# Exploring a nanobody interface on YhbY

YhbY is a small bacterial RNA-binding protein involved in ribosome assembly.

Target sequence: MKLNPSSLSSKQVKHLRALAHSIKPLLLVGKNGLTETFIQQTQKTLEDHELVKVKIIPTSSEVIKDVAEVLEKSVPCHIAQKIGKTIVIYNQREKDPVIVLPK

Starting nanobody: EVQLVESGGGLVQAGGSLRLSCAASGRTDSIILMGWFRQAPGKERTFVARILLSSDSTYYADSVKGRFTISRDNAKNTVYLQMNSLKPEDTAIYYCAALAYTTPYNAKWYWGQGTQVTVSS

Structure prediction before any mutation:
């Protein structure tokens, strides 16, 4: 069972989307889809960066809705954006947060 | 806490068919997806197919698309891999896998013991 302690407001989501505009995708979903290694790497990358762009590469047949569902259920994160082949995910670090969300 | 048991492997001639089954037990309500992976001798385990339990949405490796079909029964505790038009390169140990919740905001992969599929020419 997955607990959902809070959701992001519309203002907070807009802020994250603006920040995400200029970042490069650090996570790629390839032809093998959602692997054990990919899920583990997602957890570590979020701990390091808080805001991460995930791209489904053109040769992958994975569906963005499926990827987003699995990530949201399997990794502590919020989905800030789903557009085209790109998903923006966010998780604020408990220690030394970098991104300040508007109120 | 999730146990997976595969069955249905065996020896089959090229062009033949086999149906693998994977029965899940334990905390099955926590399963997000189930799938099949395979490992040929001396090679790494590779993805074959997966099914999301929420929607029955499927995804296949290119090498098996059109020949293999992943499905599950309505009870949602057993997953099948129907393998048609088998080729010698399909020879491998086939593993059932499940990604399931463990605690809030976390999930873990669970693996079966594997079932051997051998395709002779």
């Amino acid at each position: 069972m997955k607990l959902n302690p809070s959701s992001l407001s519309s203002k907070q989501v807009k802020h994250l989307r603006a920040l995400a505009h200029s970042i490069k995708p650090l996570l790629l979903v390839g032809k093998n889809g959602l692997t054990e290694t990919f899920i583990q790497q997602t957890q570590k990358t979020l701990e390091d960066h808080e805001l991460v762009k995930v791209k489904i590469i053109p040769t992958s047949s994975e569906v963005i809705k499926d990827v987003a569902e699995v990530l949201e259920k399997s990794v502590p994160c919020h989905i800030a954006q789903k557009i085209g082949k790109t998903i923006v995910i966010y998780n604020q670090r408990e220690k030394d947060p970098v991104i300040v969300l508007p109120k | 806490e999730v146990q997976l048991v595969e069955s249905g492997g065996g020896l089959v001639q090229a062009g033949g068919s086999l149906r693998l089954s994977c029965a899940a037990s334990g905390r099955t309500d926590s399963i997000i997806l189930m799938g099949w992976f395979r490992q040929a001798p001396g090679k790494e385990r590779t993805f074959v197919a997966r099914i999301l339990l929420s929607s029955d949405s499927t995804y296949y490796a290119d090498s098996v698309k059109g020949r293999f079909t992943i499905s599950r029964d309505n009870a949602k505790n057993t997953v099948y891999l129907q393998m048609n038009s088998l080729k010698p390169e399909d020879t491998a140990i086939y593993y059932c896998a499940a990604l399931a919740y463990t605690t809030p905001y976390n999930a873990k992969w669970y693996w079966g013991q594997g079932t051997q599929v051998t395709v002779s020419s």

The site centers on a YhbY helix that presents acidic D66 and E69, hydrophobic V70, and then K73 and S74. Around it lie the target's E36, I39 and Q43 on another helix, and loops carrying K31, T35, E62, V75 and P76.

Every structure and binding effect described here is computed, not measured. Each variant is built on the current lead, the best design so far, and compared with it. Numbering runs sequentially along each chain and does not follow an antibody scheme. Substitutions are always in the nanobody, and target residues are identified as such.

## L99Y/Y105F

Engineered into the starting design, L99Y/Y105F is predicted to loosen binding sharply. Both positions lie in CDR3, where L99 rests against target S74 and Y105 against target K2, L3, P5 and P76. The variant has no reliable docking arrangement, so its new contacts are unknown. Tyrosine may be too bulky at 99, though the hydroxyl removed at 105 could also matter.

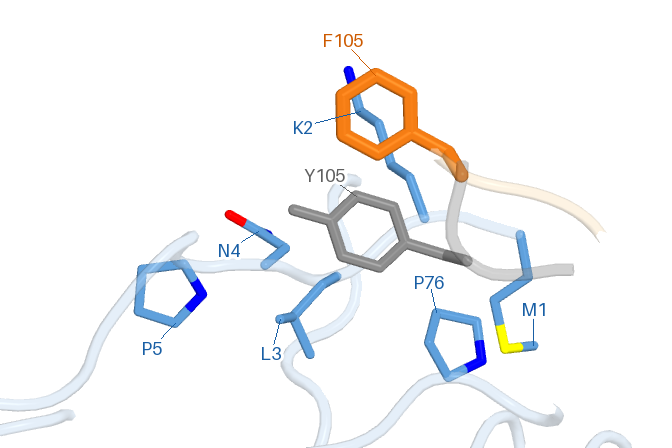
Y105F near target L3, P5 and P76, with the old side chain in gray, the new one in orange and target residues in blue. These views use one predicted model apiece and draw its polar contacts as dashes; only those that persist from model to model count as bonds in the text.

## L52F/Y59W

My prediction is that L52F/Y59W greatly weakens binding. In the starting CDR2, L52 leans on target D66, while Y59 nestles among the target's loops and hydrogen-bonds to its S60 and K31 backbone. With both side chains enlarged, no convincing complex forms. Crowding is a plausible cause, as is the loss of the tyrosine hydroxyl.

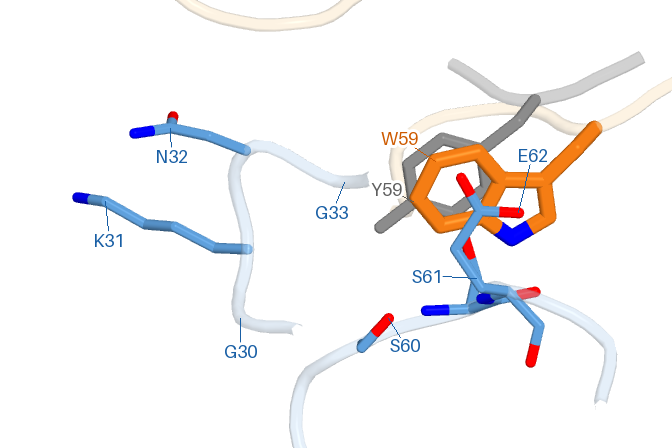
Y59W beside target K31, G33, S60, S61 and E62.

## I32W/Y101I

With I32W/Y101I in place, modelled binding falls. Both new side chains still reach target K73, but position 32 in CDR1 gives up target S74, and position 101 in CDR3 gives up target M1.

Elsewhere, L33 leaves target V70, and the backbone hydrogen bond between A107 and target S74 disappears. Losses at unchanged positions suggest that the loops sit differently against the helix.

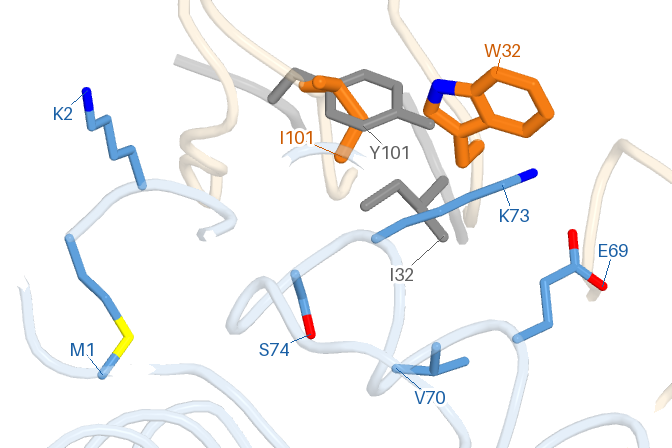
I32W and Y101I with target M1, V70, K73 and S74.

## S57I/L99Y

Predicted engagement of the target by the S57I/L99Y variant wanes steeply. S57 in CDR2 hydrogen-bonds to target D66, which an isoleucine side chain cannot do, and L99Y again puts a large ring where leucine meets target S74. The nanobody can no longer be placed with confidence. Both variants containing L99Y fare badly, but neither tests it alone.

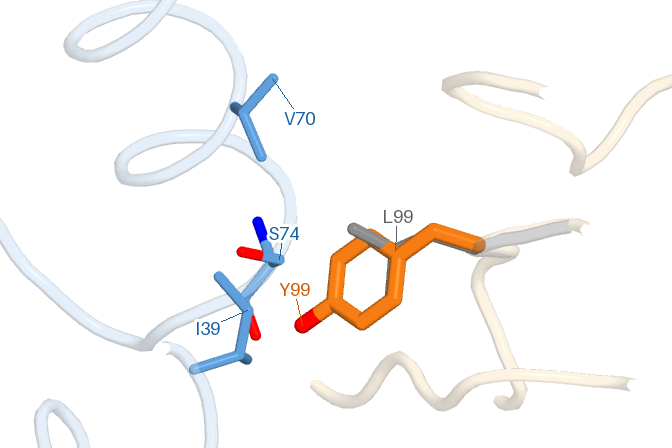
L99Y near target I39, V70 and S74, with the variant laid onto the earlier design's pose.

## N106R/A107R

One would expect the N106R/A107R variant to bind far more weakly than the current lead. In CDR3, N106 hydrogen-bonds to target Q43, whereas R106 finds no lasting partner. R107 lies against target K73, S74 and P76 and bonds to the backbone of that lysine, but lacks the backbone pairing that A107 has with target S74.

L52 gains target V70, while I32, Y101 and Y105 lose target S74, M1 and L3, respectively. The long arginines may keep CDR3 from seating closely, even though one finds new partners.

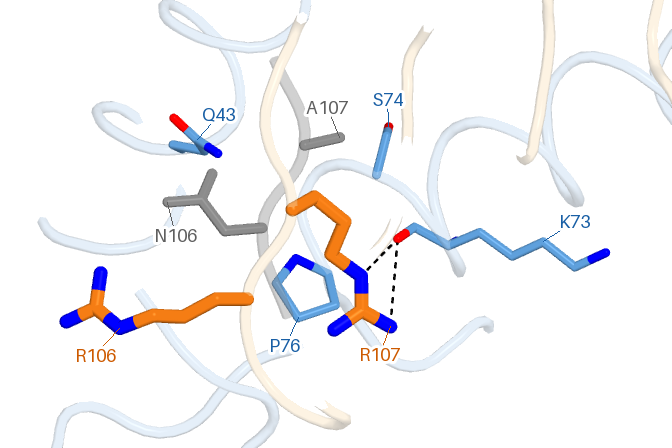
N106R and A107R with target Q43, K73, S74 and P76.

## R50H/S54N

For R50H/S54N, computed binding is much lower. These CDR2 positions face an acidic patch: R50 forms salt bridges with target E62 and D66, and S54 hydrogen-bonds to target E69. The variant yields no trustworthy complex. Histidine is shorter than arginine and mostly neutral, so lost charge pairing is a likely contributor, although S54N may share the blame.

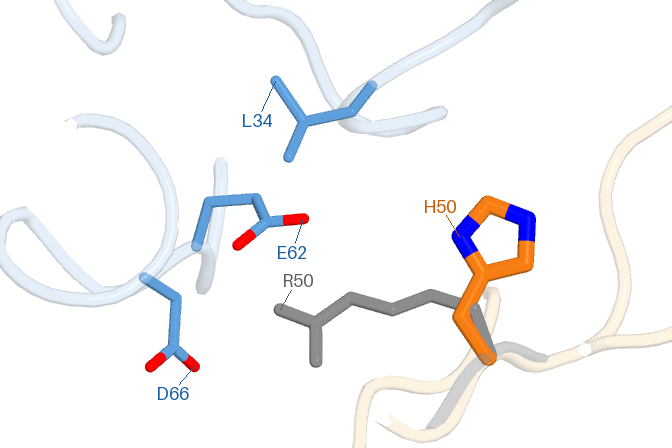
R50H near target L34, E62 and D66, with the variant superimposed on the earlier design's pose.

## S57F/Y101I

Built into the current lead, S57F/Y101I loosens predicted binding severely. Phenylalanine removes the hydroxyl that S57 offers target D66, and isoleucine replaces the ring lying against target M1 and K73. How this variant would dock is unresolved. Y101I still allows a defined complex when paired with I32W, which casts suspicion on S57F without isolating it.

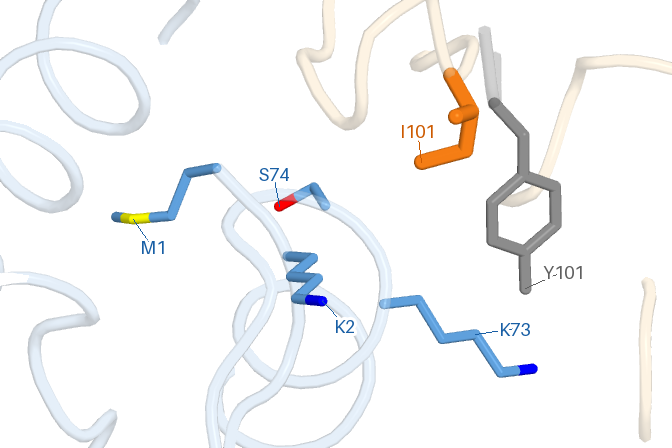
Y101I alongside target M1, K2, K73 and S74.

## S54N/L99F

I expect S54N/L99F to weaken binding considerably. It lengthens the serine that bonds to target E69 and swaps the leucine at target S74 for a rigid ring. No dependable binding geometry emerges. Either position may have little spare room, and the starting design remains the current lead.

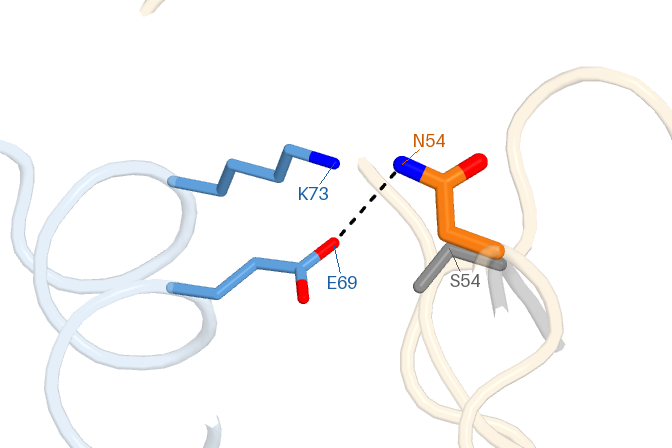
S54N next to target E69 and K73.

## Y105N/W109H

With Y105N/W109H in place, predicted binding rises substantially. Both CDR3 side chains shrink. N105 gives up the tyrosine's contacts with the target's N-terminus and only grazes target P76. H109 keeps the tryptophan's contact with target E36 but loses target T35.

The gains appear elsewhere. R50 adds packing against target D66, L99 reaches target I39, and the A107 backbone hydrogen-bonds to target Q43, although Y59 loses its bond to target S60. Trimming bulk may let the rest of the interface settle more comfortably. Neither substitution can take sole credit, and both carry forward into the new lead.

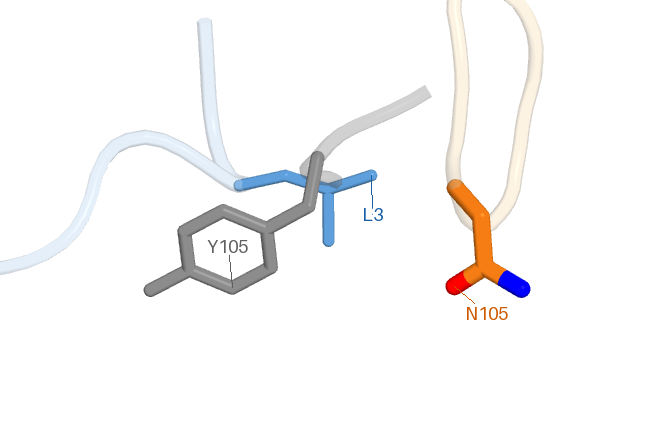
Y105N and target L3, with the old binder laid onto the new pose.

## L99S/H109R

Modelled engagement by the L99S/H109R variant drops dramatically. In the current lead, L99 touches target I39 and S74, and H109 touches target E36. Arginine might seem a natural partner for that glutamate, yet the variant has no well-defined bound position. Any attraction may be outweighed by the loss of leucine's hydrophobic surface, or arginine may itself fit poorly.

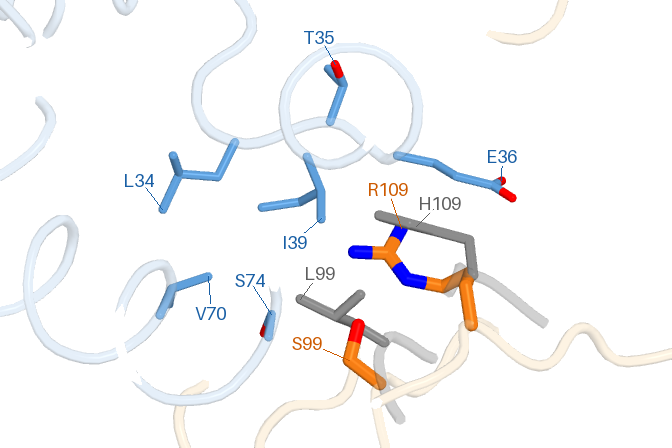
L99S and H109R with target T35, E36, I39 and S74.

## I32S/Y59W

The I32S/Y59W variant is expected to bind much more weakly than the current lead. Serine removes most of the side chain that covers target K73 and S74. Tryptophan replaces the tyrosine that bonds to the target's K31 backbone and fits against its S61 and E62. As with the earlier Y59W pairing, docking is uncertain, hinting that these target loops prefer tyrosine.

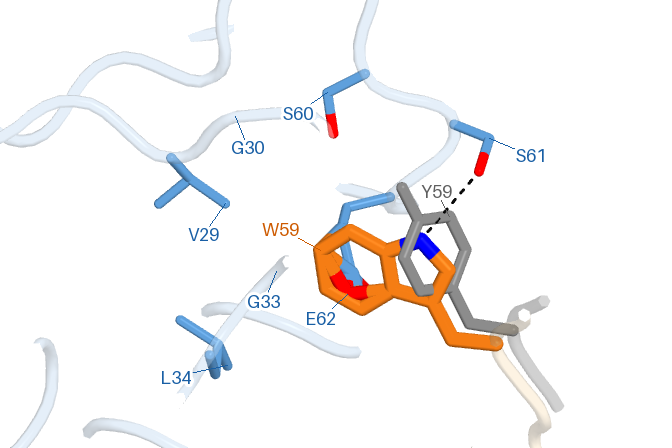
Y59W among target G30, G33, S60, S61 and E62.

## R50L/S54D

For R50L/S54D, predicted binding is far lower. Leucine cannot maintain R50's salt bridges to target E62 and D66, and aspartate puts a negative charge where S54 bonds to target E69. There is no reliable structure to inspect, but losing a positive charge and adding a negative one should both be costly opposite an acidic surface.

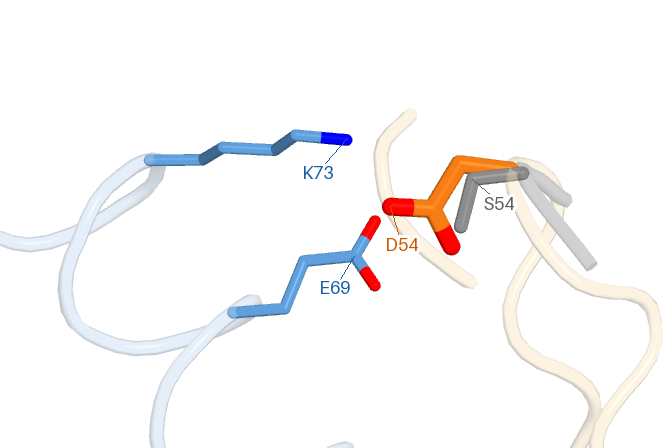
S54D near target E69 and K73, with the variant overlaid on the earlier design's pose.

## L52F/S54G

Introduced into the current lead, L52F/S54G is computed to loosen binding greatly. A ring replaces the leucine against target D66, and glycine deletes the hydroxyl that bonds to target E69, leaving no credible placement for the nanobody. Asparagine, aspartate and glycine at 54 all appear in poor variants. Serine may offer a useful combination of small size and hydrogen bonding, though each replacement comes with another substitution.

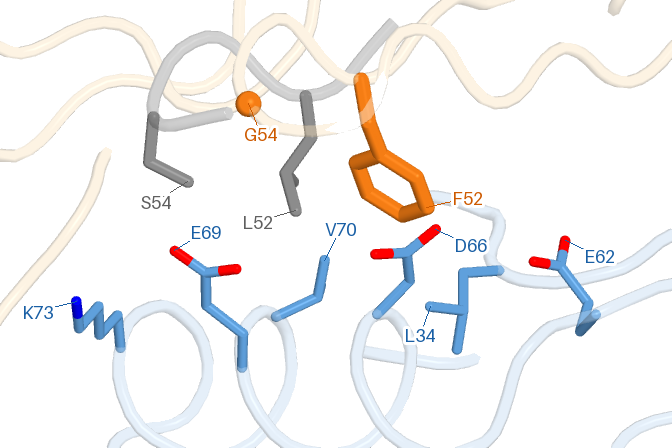
L52F and S54G facing target E62, D66, E69 and V70.

## Y101G/A107G

My expectation is that Y101G/A107G weakens binding. Y101 has no persistent target contact in the current lead, and G101 merely brushes target K73. G107 keeps the backbone pairing with target S74, but loses alanine's packing there and its backbone bond to target Q43.

N105 gains a backbone bond with target V75 and N106 meets target P76, while L99 loses target I39. The missing methyl group and a floppier CDR3 could outweigh the gains, and the lead stays unchanged.

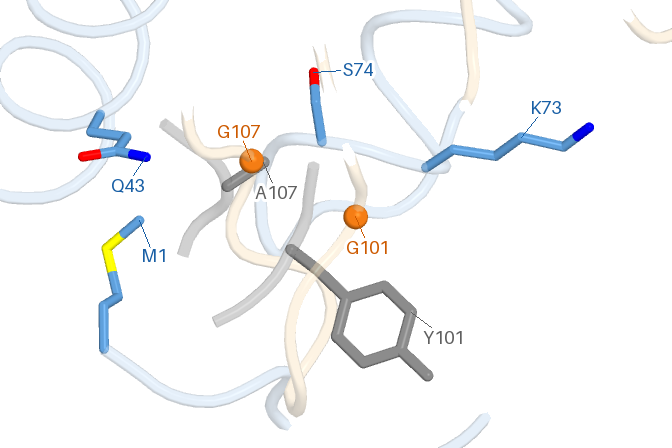
Y101G and A107G with target M1, Q43, K73 and S74.

## N106Q/H109F

With N106Q/H109F in place, computed binding rises. Position 106 shifts from resting against target Q43 to target P76. F109 covers target T35 as well as E36, where histidine reaches only the latter. Nearby, N105 now hydrogen-bonds to the target's E72 backbone and pairs backbone to backbone with target V75.

In exchange, I32 loses target S74, L99 loses target I39, and framework K65 loses its bond to target S61. Better backbone pairing and broader ring contact plausibly repay those losses, though the substitutions' effects cannot be separated. Both join the current lead.

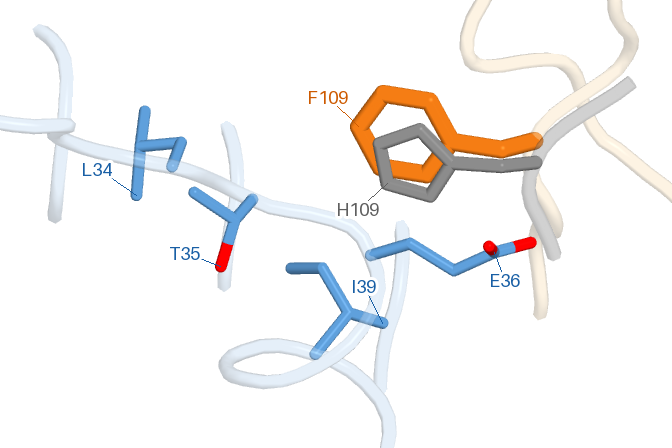
H109F beside target L34, T35, E36 and I39.

## L33I/F109I

Engagement by the L33I/F109I variant is predicted to wane sharply. In the current lead, L33 in CDR1 sits on target V70, and F109 lies across target T35 and E36. Both replacements remain hydrophobic, yet no clear binding mode survives. Shape may be the reason, since isoleucine branches next to the backbone and has no flat face. Neither substitution is kept.

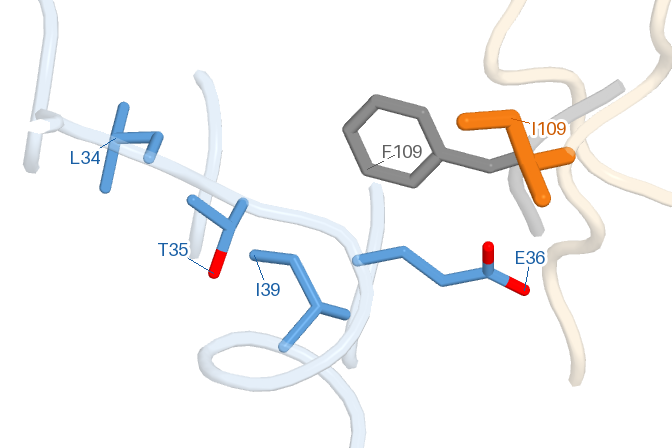
F109I beside target L34, T35, E36 and I39.

## The overall best: Y105N/N106Q/W109F

The best design differs from the start only in CDR3, with position 109 reaching phenylalanine by way of histidine. It is predicted to bind far better than the starting nanobody, and its interface is modelled with confidence.

Final sequence: EVQLVESGGGLVQAGGSLRLSCAASGRTDSIILMGWFRQAPGKERTFVARILLSSDSTYYADSVKGRFTISRDNAKNTVYLQMNSLKPEDTAIYYCAALAYTTPNQAKFYWGQGTQVTVSS

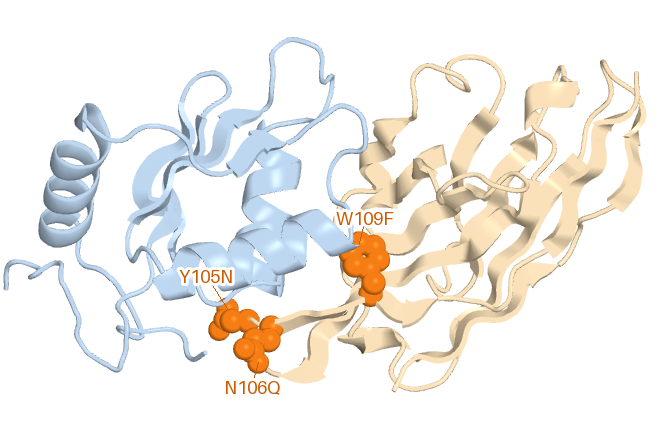
The whole final complex, with the target in pale blue, the nanobody in pale orange and side chains that differ from the start as orange spheres.

## What YhbY wants from a binder

Because substitutions come in pairs, preferences at single positions are inferences. In CDR2, the predictions favor positive charge and small hydrogen-bond donors opposite the acidic patch: R50 for target E62 and D66, S54 for target E69, and S57 for target D66. Leucine at 52 fits against the same helix, and tyrosine at 59 suits the neighboring loops. Framework F47 and D62, never varied, meet target N32 and K31, respectively.

In CDR1, the predictions favor keeping aliphatic I32 against target K73 and L33 against target V70. In CDR3, they favor polar N105 and Q106 along the target's E72 to P76 stretch, small A107 pairing with target S74, and a medium-sized ring at 109 over target T35 and E36. Y101, against target K73, is worth keeping. So is L99, although the final contacts do not explain why.

The predictions argue against removing charge or hydroxyl groups from CDR2, adding an acid opposite the acidic helix, and placing larger rings at 32, 52, 59 or 99. They also disfavor arginines at 106 and 107 together, and glycines at 101 and 107 together. Overall, they favor an intact CDR2 alongside a less bulky CDR3 that lies close to the target's backbone.